The target is the enamine deaminase RidA from Microbacteriaceae, and the starting design is a nanobody modelled against it.

Target sequence: MTTLTIGPDRQAIVTTLWTPFYESSGVPAAIRDGDVLRATGHTGEDEDLTFSADAAHQIRRTFVNLGGTLQEAGFAWADVVELRSFHVGLRDQAEALQAIADEFLGRPLPAWTAVGVPELWDEGSVVEMSCTAVRRGR

Starting nanobody: QVQLQESGGGLVQPGGSLRLSCAASGSLDNVLQVGWYRQVPGKERELVATIIFNGKTFFADSARGRFTISRGNAKNTVYLQMNNLKPEDTAVYYCWSVKAIFFRIQTWGQGTQVTVSS

The predicted pose of the binder on its target:
Amino acid sequence: MTTLTIGPDRQAIVTTLWTPFYESSGVPAAIRDGDVLRATGHTGEDEDLTFSADAAHQIRRTFVNLGGTLQEAGFAWADVVELRSFHVGLRDQAEALQAIADEFLGRPLPAWTAVGVPELWDEGSVVEMSCTAVRRGR
Amino acid sequence: QVQLQESGGGLVQPGGSLRLSCAASGSLDNVLQVGWYRQVPGKERELVATIIFNGKTFFADSARGRFTISRGNAKNTVYLQMNNLKPEDTAVYYCWSVKAIFFRIQTWGQGTQVTVSS
């Protein structure tokens, strides 16, 4: 994992798994600005970098993958104040999405916008999430 | 981008071995991953083995312990060593590579038939 200082108290977070995307596109896994973390959209690939045909599995993997970036940046799920999620077939995912989100997020849930989209960046990807986290005083 | 060509398929008895080779028309140095899929008629393609950008390898449960994947000394070749072959391994095997630019761009070979018959 690499952190890049890009200004006073500001870092780009490039996790090991994010390295090829950063090298090719310049987009890091997250930007930390003081106590605020802004995570790039993460998708639901498995450790072998492929996407399951099972949408619930992708939902779980998306939480795991985004959680990995949070953890490596020194943030916890409890620090997440805003979640944005993008879904191919959102309504078919809705029950699984809520159930799996409850495993990672506490109540009250973060401010959350979930939208259906016709496609995501990667073929086979049906869930993508980004977030803002704040760890004030930690 | 690159073109992929498989070789090494054929007919083999159960318990036998085959080594599949994949030649790329150019370098595979900057790819996200390379690997092998297989397809049985009427079924979807399934991942058999892959090497990701950091050198880690992953295998389907059906292949783990029996197959190995490696890259050749030349930067444009990928091998799948298949040992202790079973009739269930009968399929068309495809070489496959993924480049990450803004999104994953996949390249597929034409496929090579592997037949395991008793």

Residues are numbered sequentially along each chain, not by an antibody numbering scheme. All structures here are computed, as is every verdict on whether a substitution strengthens, weakens or maintains binding.

The nanobody sits across a helical stretch of the target, including P20, F21, S24 and S25, and the loops beside it. CDR1 and CDR2 gather around the target's P20 and L49 and reach the acidic E47 and D48. CDR3 runs from the helix to the target's W121 and D122. Each design below is made from the running best and compared with it, beginning with this one.

The first design combines A100L and R104H in CDR3. A100 rests on the target's F21 and hydrogen-bonds to S24 through its backbone, while R104 lies against F21 and F51 and forms salt bridges with E45 and D122. Predicted affinity is lower, and the model cannot place the variant reliably. Leucine may crowd the helix, and histidine lacks arginine's reach and dependable charge, but either substitution could be responsible.

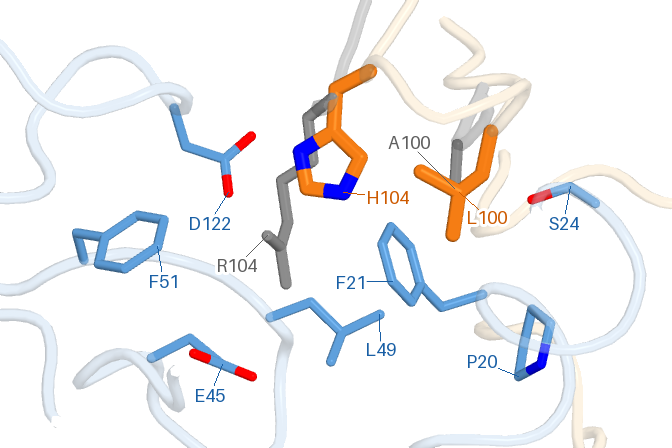
A100L and R104H near the target's F21, S24, E45 and D122, with old side chains in gray, new ones in orange and target residues in blue. Dashes in these pictures mark polar contacts in a single prediction; some don't hold up in repeat predictions, and the text doesn't count them.

T50R lengthens a CDR2 residue that only grazes the target's D48. This design is predicted to bind more weakly, with no dependable binding geometry. An arginine beside an aspartate looks attractive, but there may be too little room for so long a side chain.

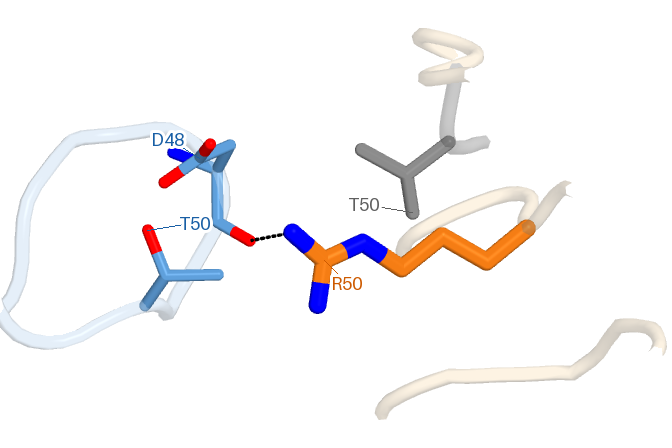
The binder's T50R substitution beside the target's D48 and T50.

Next come F53Y and F103L together. In CDR2, F53 covers the target's T16, L17, P20 and L49; in CDR3, F103 leans on W121. The result is a predicted loss, and the placement becomes uncertain. A hydroxyl may be unwelcome on the largely nonpolar patch, or W121 may need a ring as its partner. The pair cannot separate these ideas.

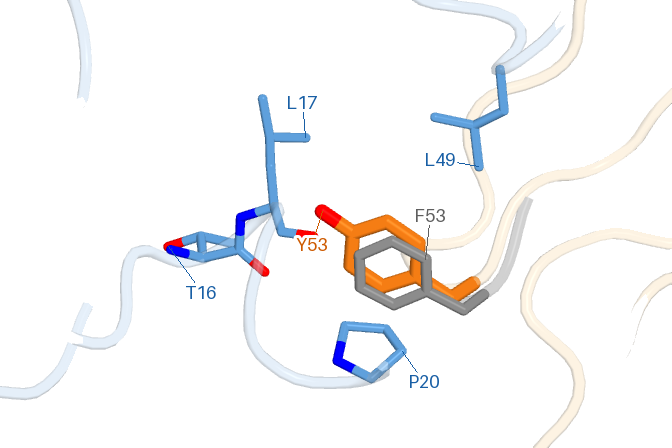
F53Y with the target's T16, L17, P20 and L49.

I52V and I101A both shrink an isoleucine. I52 in CDR2 touches the target's L49, and I101 in CDR3 makes a backbone hydrogen bond to S24. Predicted binding is reduced, and no trustworthy pose emerges. Valine might fall short of L49, though the alanine could also contribute.

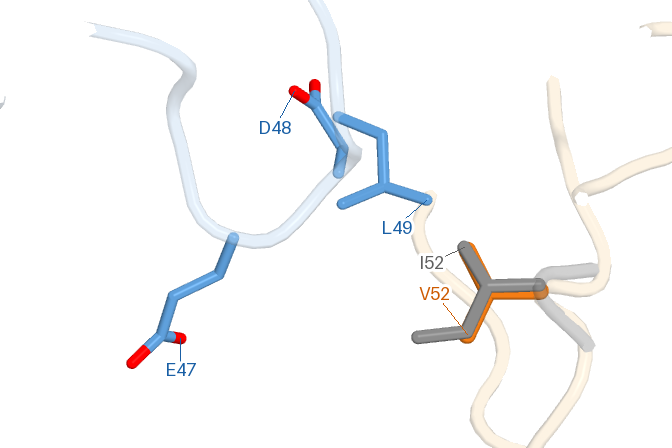
I52V next to the target's E47, D48 and L49.

F58Q replaces the CDR2 ring that lies along the target's E47 and D48. It is predicted to impair binding and leaves the docking unresolved. Although these neighbors are acidic, a broad, rigid ring probably covers their loop better than a flexible amide does.

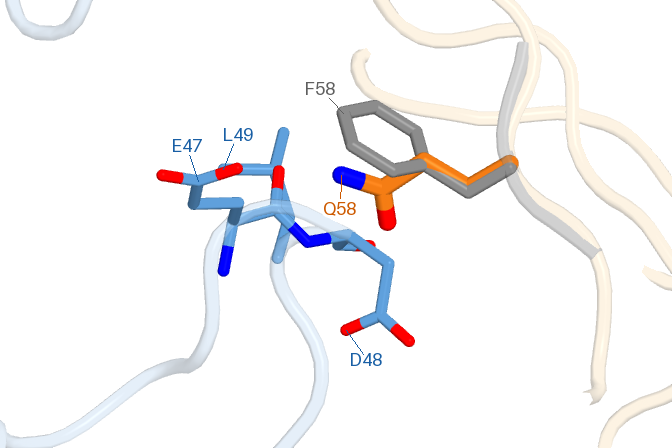
F58Q, laid onto the earlier design's pose, near the target's E47, D48 and L49.

In CDR1, L32Y changes a leucine nestled among the target's P20, F21 and L49. Predicted affinity drops, and the model does not settle on a position for the nanobody. The likeliest reading is that this nonpolar nook fits leucine but not a larger ring with a polar tip.

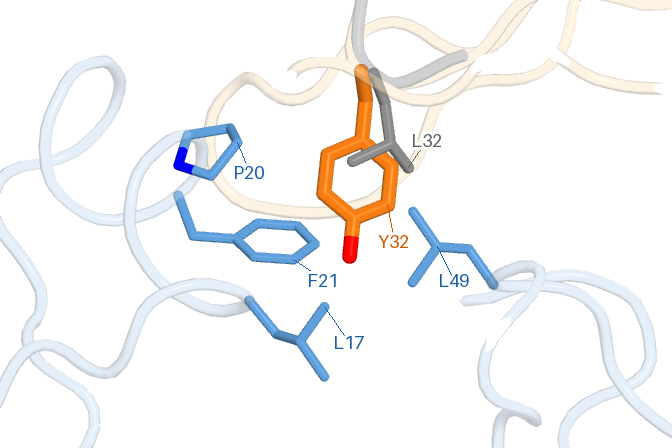
L32Y among the target's L17, P20, F21 and L49.

R104S alone replaces the arginine that spans the target's F21, F51, E45 and D122. The design is predicted to bind more weakly, and its contacts are too uncertain to read. Serine can supply neither the long chain that lies against the rings nor the charge that meets the acids, which plausibly explains the loss.

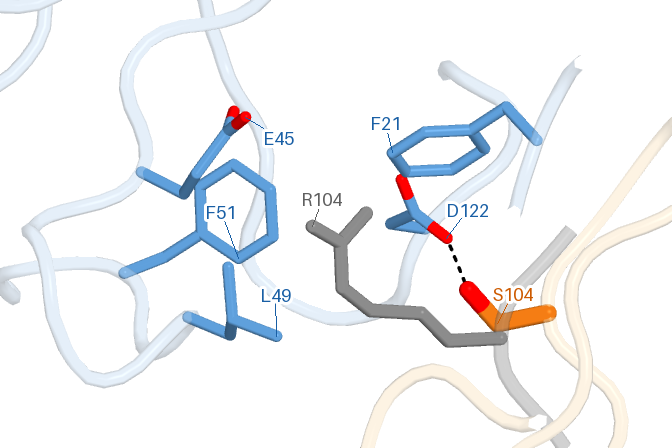
R104S with the target's F21, E45, F51 and D122.

F53S puts a small polar residue where phenylalanine covers the target's T16, L17, P20 and L49. Predicted binding is reduced, again without a convincing pose. Serine would presumably leave much of this patch bare. Together with the earlier tyrosine design, this suggests a preference for a large, wholly nonpolar side chain.

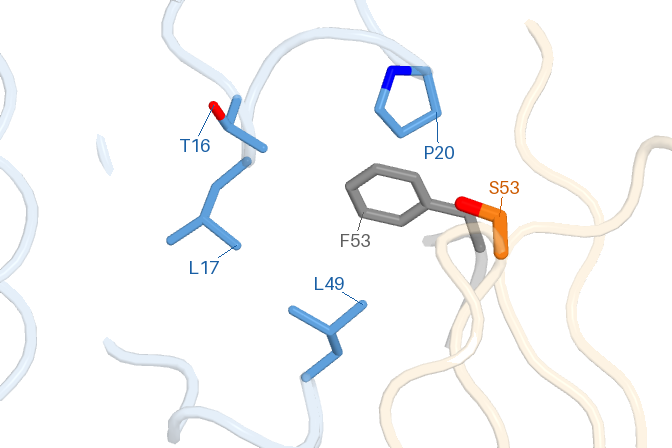
F53S, overlaid on the earlier design's pose, facing the target's T16, L17, P20 and L49.

R104Y offers an aromatic ring in place of the arginine between the target's phenylalanines and acids. This too is a predicted loss with an unreliable pose. Bulk alone seems insufficient: histidine, serine and tyrosine all lack a long, flexible, positively charged arm for E45 and D122.

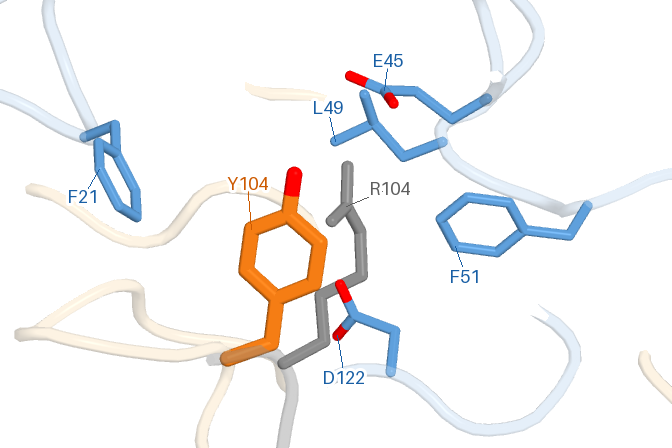
R104Y near the target's F21, E45, F51 and D122.

I101R changes the CDR3 residue whose backbone hydrogen-bonds to the target's S24. Predicted affinity is higher, and this design becomes the running best. R101 keeps that bond and adds no contact, so the contacts do not explain the gain. Perhaps a side chain with little to pack against is better off polar.

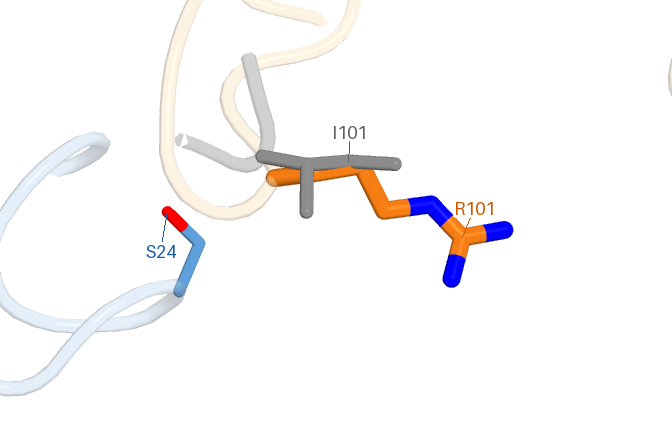
I101R beside the target's S24.

L32Y is now tried with R101 in place, again replacing the leucine that meets the target's P20, F21 and L49. It is predicted to impair binding, and the pose is once more uncertain. The same result in both backgrounds supports the idea of a snug nonpolar site.

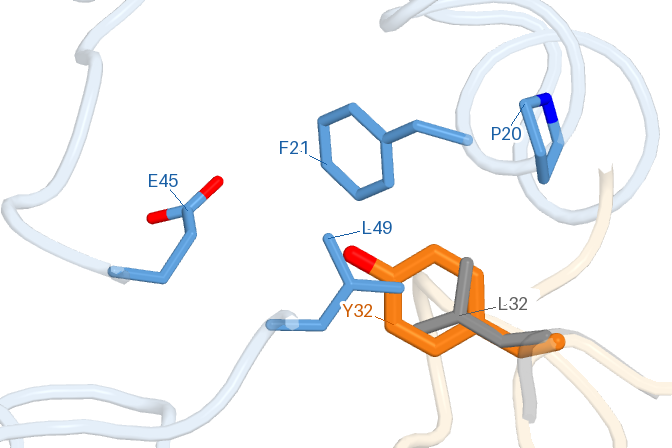
L32Y with the target's P20, F21, E45 and L49.

Q33N shortens a CDR1 residue that hydrogen-bonds to the backbone of the target's D48 and touches L49. The design is predicted to bind more tightly and takes over as the running best. N33 keeps the hydrogen bond but gives up L49. Meanwhile the binder's I52 gains contact with D48, and its W96 with the target's T50. The shorter amide may let this target loop sit closer to the nanobody.

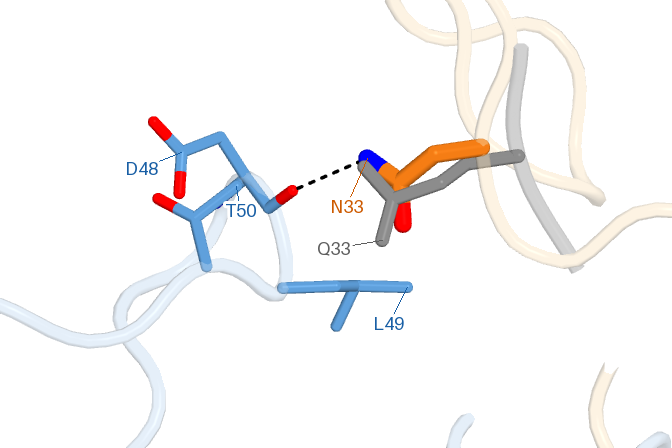
Q33N alongside the target's D48, L49 and T50.

The next design pairs N54D with F103H. N54 in CDR2 has no lasting contact with the target, while F103 rests on W121. Predicted binding is improved, and both substitutions are carried forward. D54 still makes no consistent contact, whereas H103 stays against W121 and adds a hydrogen bond to it. A ring that can both pack and hydrogen-bond is an appealing explanation, but this design alone cannot assign the credit.

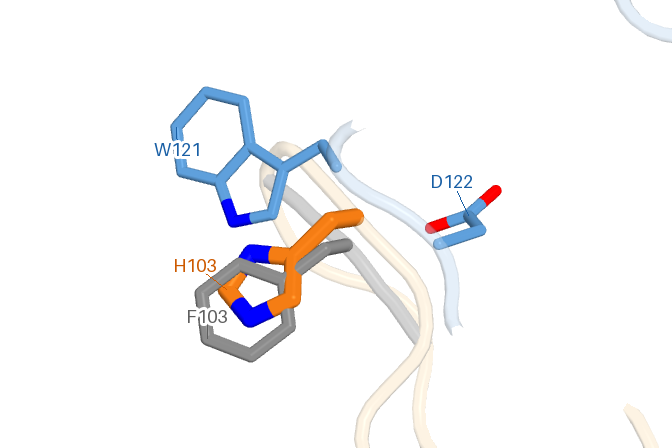
F103H near the target's W121 and D122.

Q106R puts a positive charge on a CDR3 residue that just brushes the target's E123. Predicted affinity is much lower. R106 makes a backbone hydrogen bond with E123, and the binder's F102 gains one with W121. However, L32 and A100 both lose the target's F21, and F102 loses a contact it had picked up with V27. The nanobody seems to shift toward the loop at the expense of nonpolar packing around the helix.

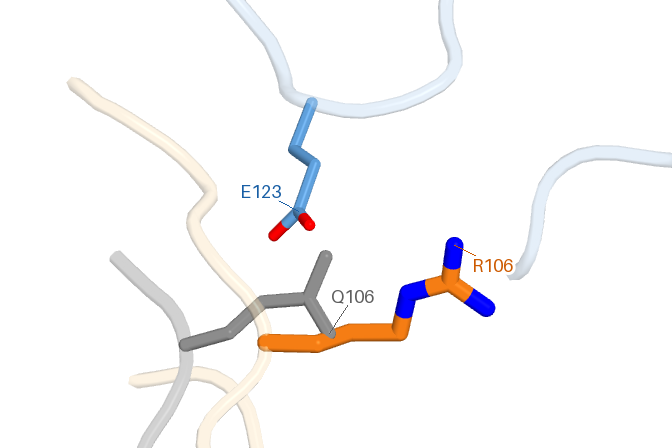
Q106R next to the target's E123.

T50N swaps the binder's threonine, in slight contact with the target's D48, for a similarly sized amide. Predicted binding is essentially unchanged, so the running best keeps its threonine. N50 does form a hydrogen bond to the backbone of D48, but this may only repay the cost of shedding water. The position appears to accept a small polar residue more readily than arginine.

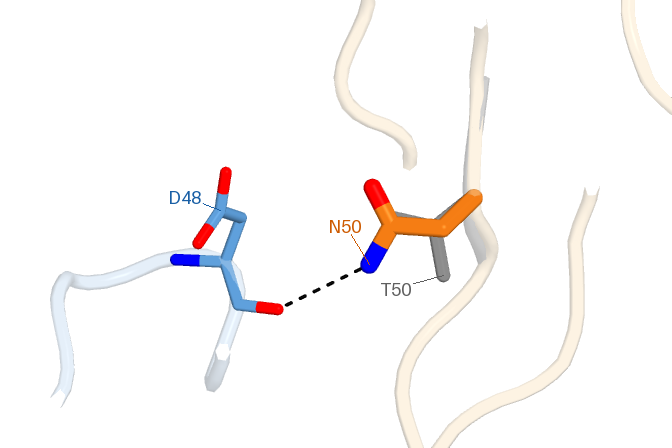
The binder's T50N substitution beside the target's D48.

R101S trims the arginine whose backbone bonds to the target's S24. This brings a predicted gain and a new running best. S101 only skims F21, S24 and S25, and the backbone hydrogen bond is gone, so the contacts offer no clear reason. Arginine's charge is apparently unnecessary. Both favored replacements for isoleucine are polar, and the smaller one may sit more easily beside the helix.

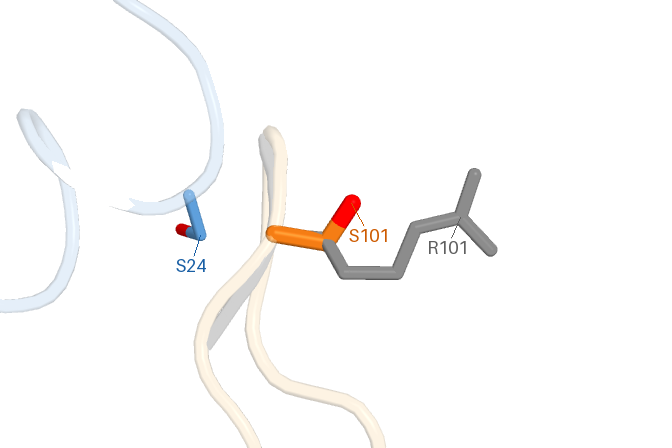
R101S near the target's S24.

H103F restores the original phenylalanine in place of the histidine that packs against and hydrogen-bonds to the target's W121. The design is predicted to bind more weakly. F103 keeps the packing but loses the hydrogen bond, and S101 regains its backbone bond to S24 without making up the difference. This isolates a benefit for histidine, probably through its bond to W121. Whether N54D helps remains unknown.

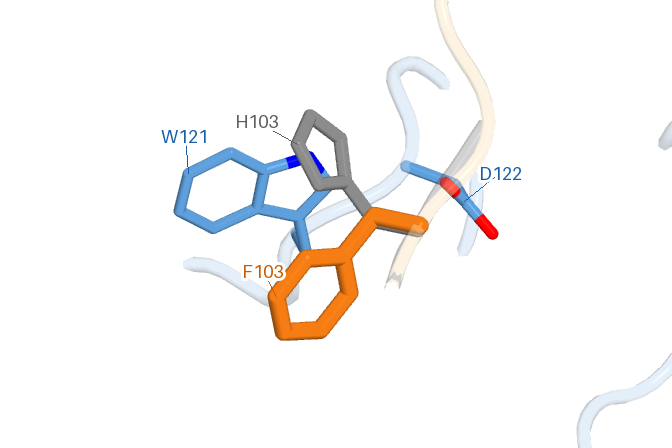
H103F with the target's W121 and D122.

F102Y adds a hydroxyl to the CDR3 ring that lies against the target's S25, V27 and W121. Predicted affinity stays about level, and phenylalanine is retained. Y102 touches the same residues, suggesting that the ring does the work and the hydroxyl is merely tolerated.

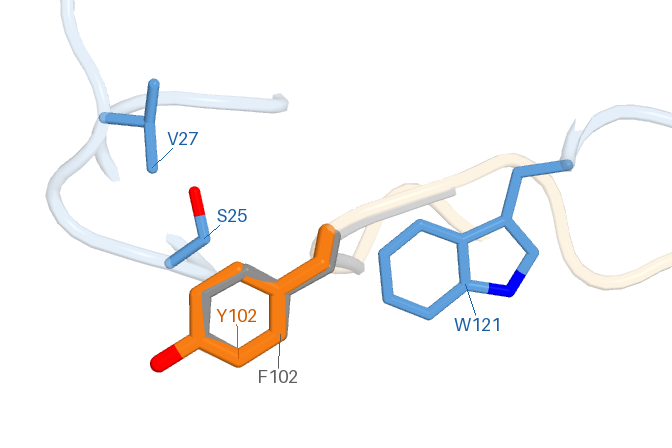
F102Y among the target's S25, V27 and W121.

The best design overall is the one produced by R101S. Relative to the start it carries Q33N, N54D, I101S and F103H. It is predicted to bind far more tightly, and its interface is modelled with confidence.

Final nanobody: QVQLQESGGGLVQPGGSLRLSCAASGSLDNVLNVGWYRQVPGKERELVATIIFDGKTFFADSARGRFTISRGNAKNTVYLQMNNLKPEDTAVYYCWSVKASFHRIQTWGQGTQVTVSS

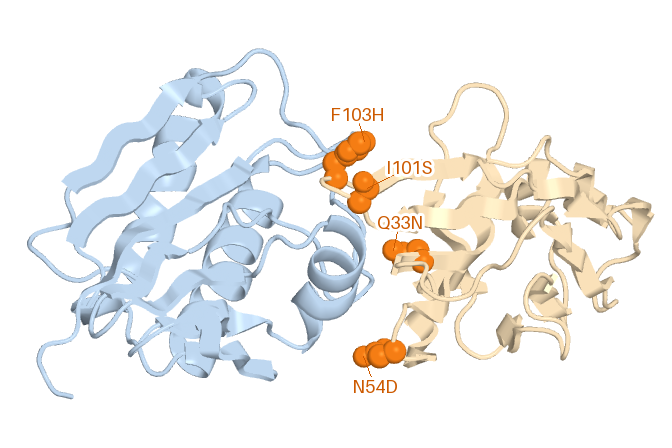
The whole final complex, with the target in pale blue, the binder in pale orange and the side chains that differ from the start as orange spheres.

For this target, the predictions favor a nonpolar core with a few well-placed polar groups. The binder's L32 and F53 cover the patch formed by the target's L17, P20, F21 and L49. Its I52 and F58 line the target's E47 to L49 loop, where the short amide of N33 bonds to the backbone and W96 reaches the target's T50. In CDR3, the favored arrangement is a small A100 against the helix, a small polar residue at 101, an aromatic ring at 102 and histidine at 103 for the target's W121. Arginine at 104 is preferred over every alternative tried, and it joins the target's F21 and F51 to the acidic E45 and D122. The evidence for A100 and I52 is weaker, since each was changed only as part of a pair.

The predictions argue against tyrosine at binder position 32, against trading the rings at 53 and 58 for smaller polar residues, and against adding arginine at 50 or 106 simply because an acid is nearby. They favor new hydrogen bonds only where the packing around the target's F21 and L49 is preserved, and even then a gain is not assured.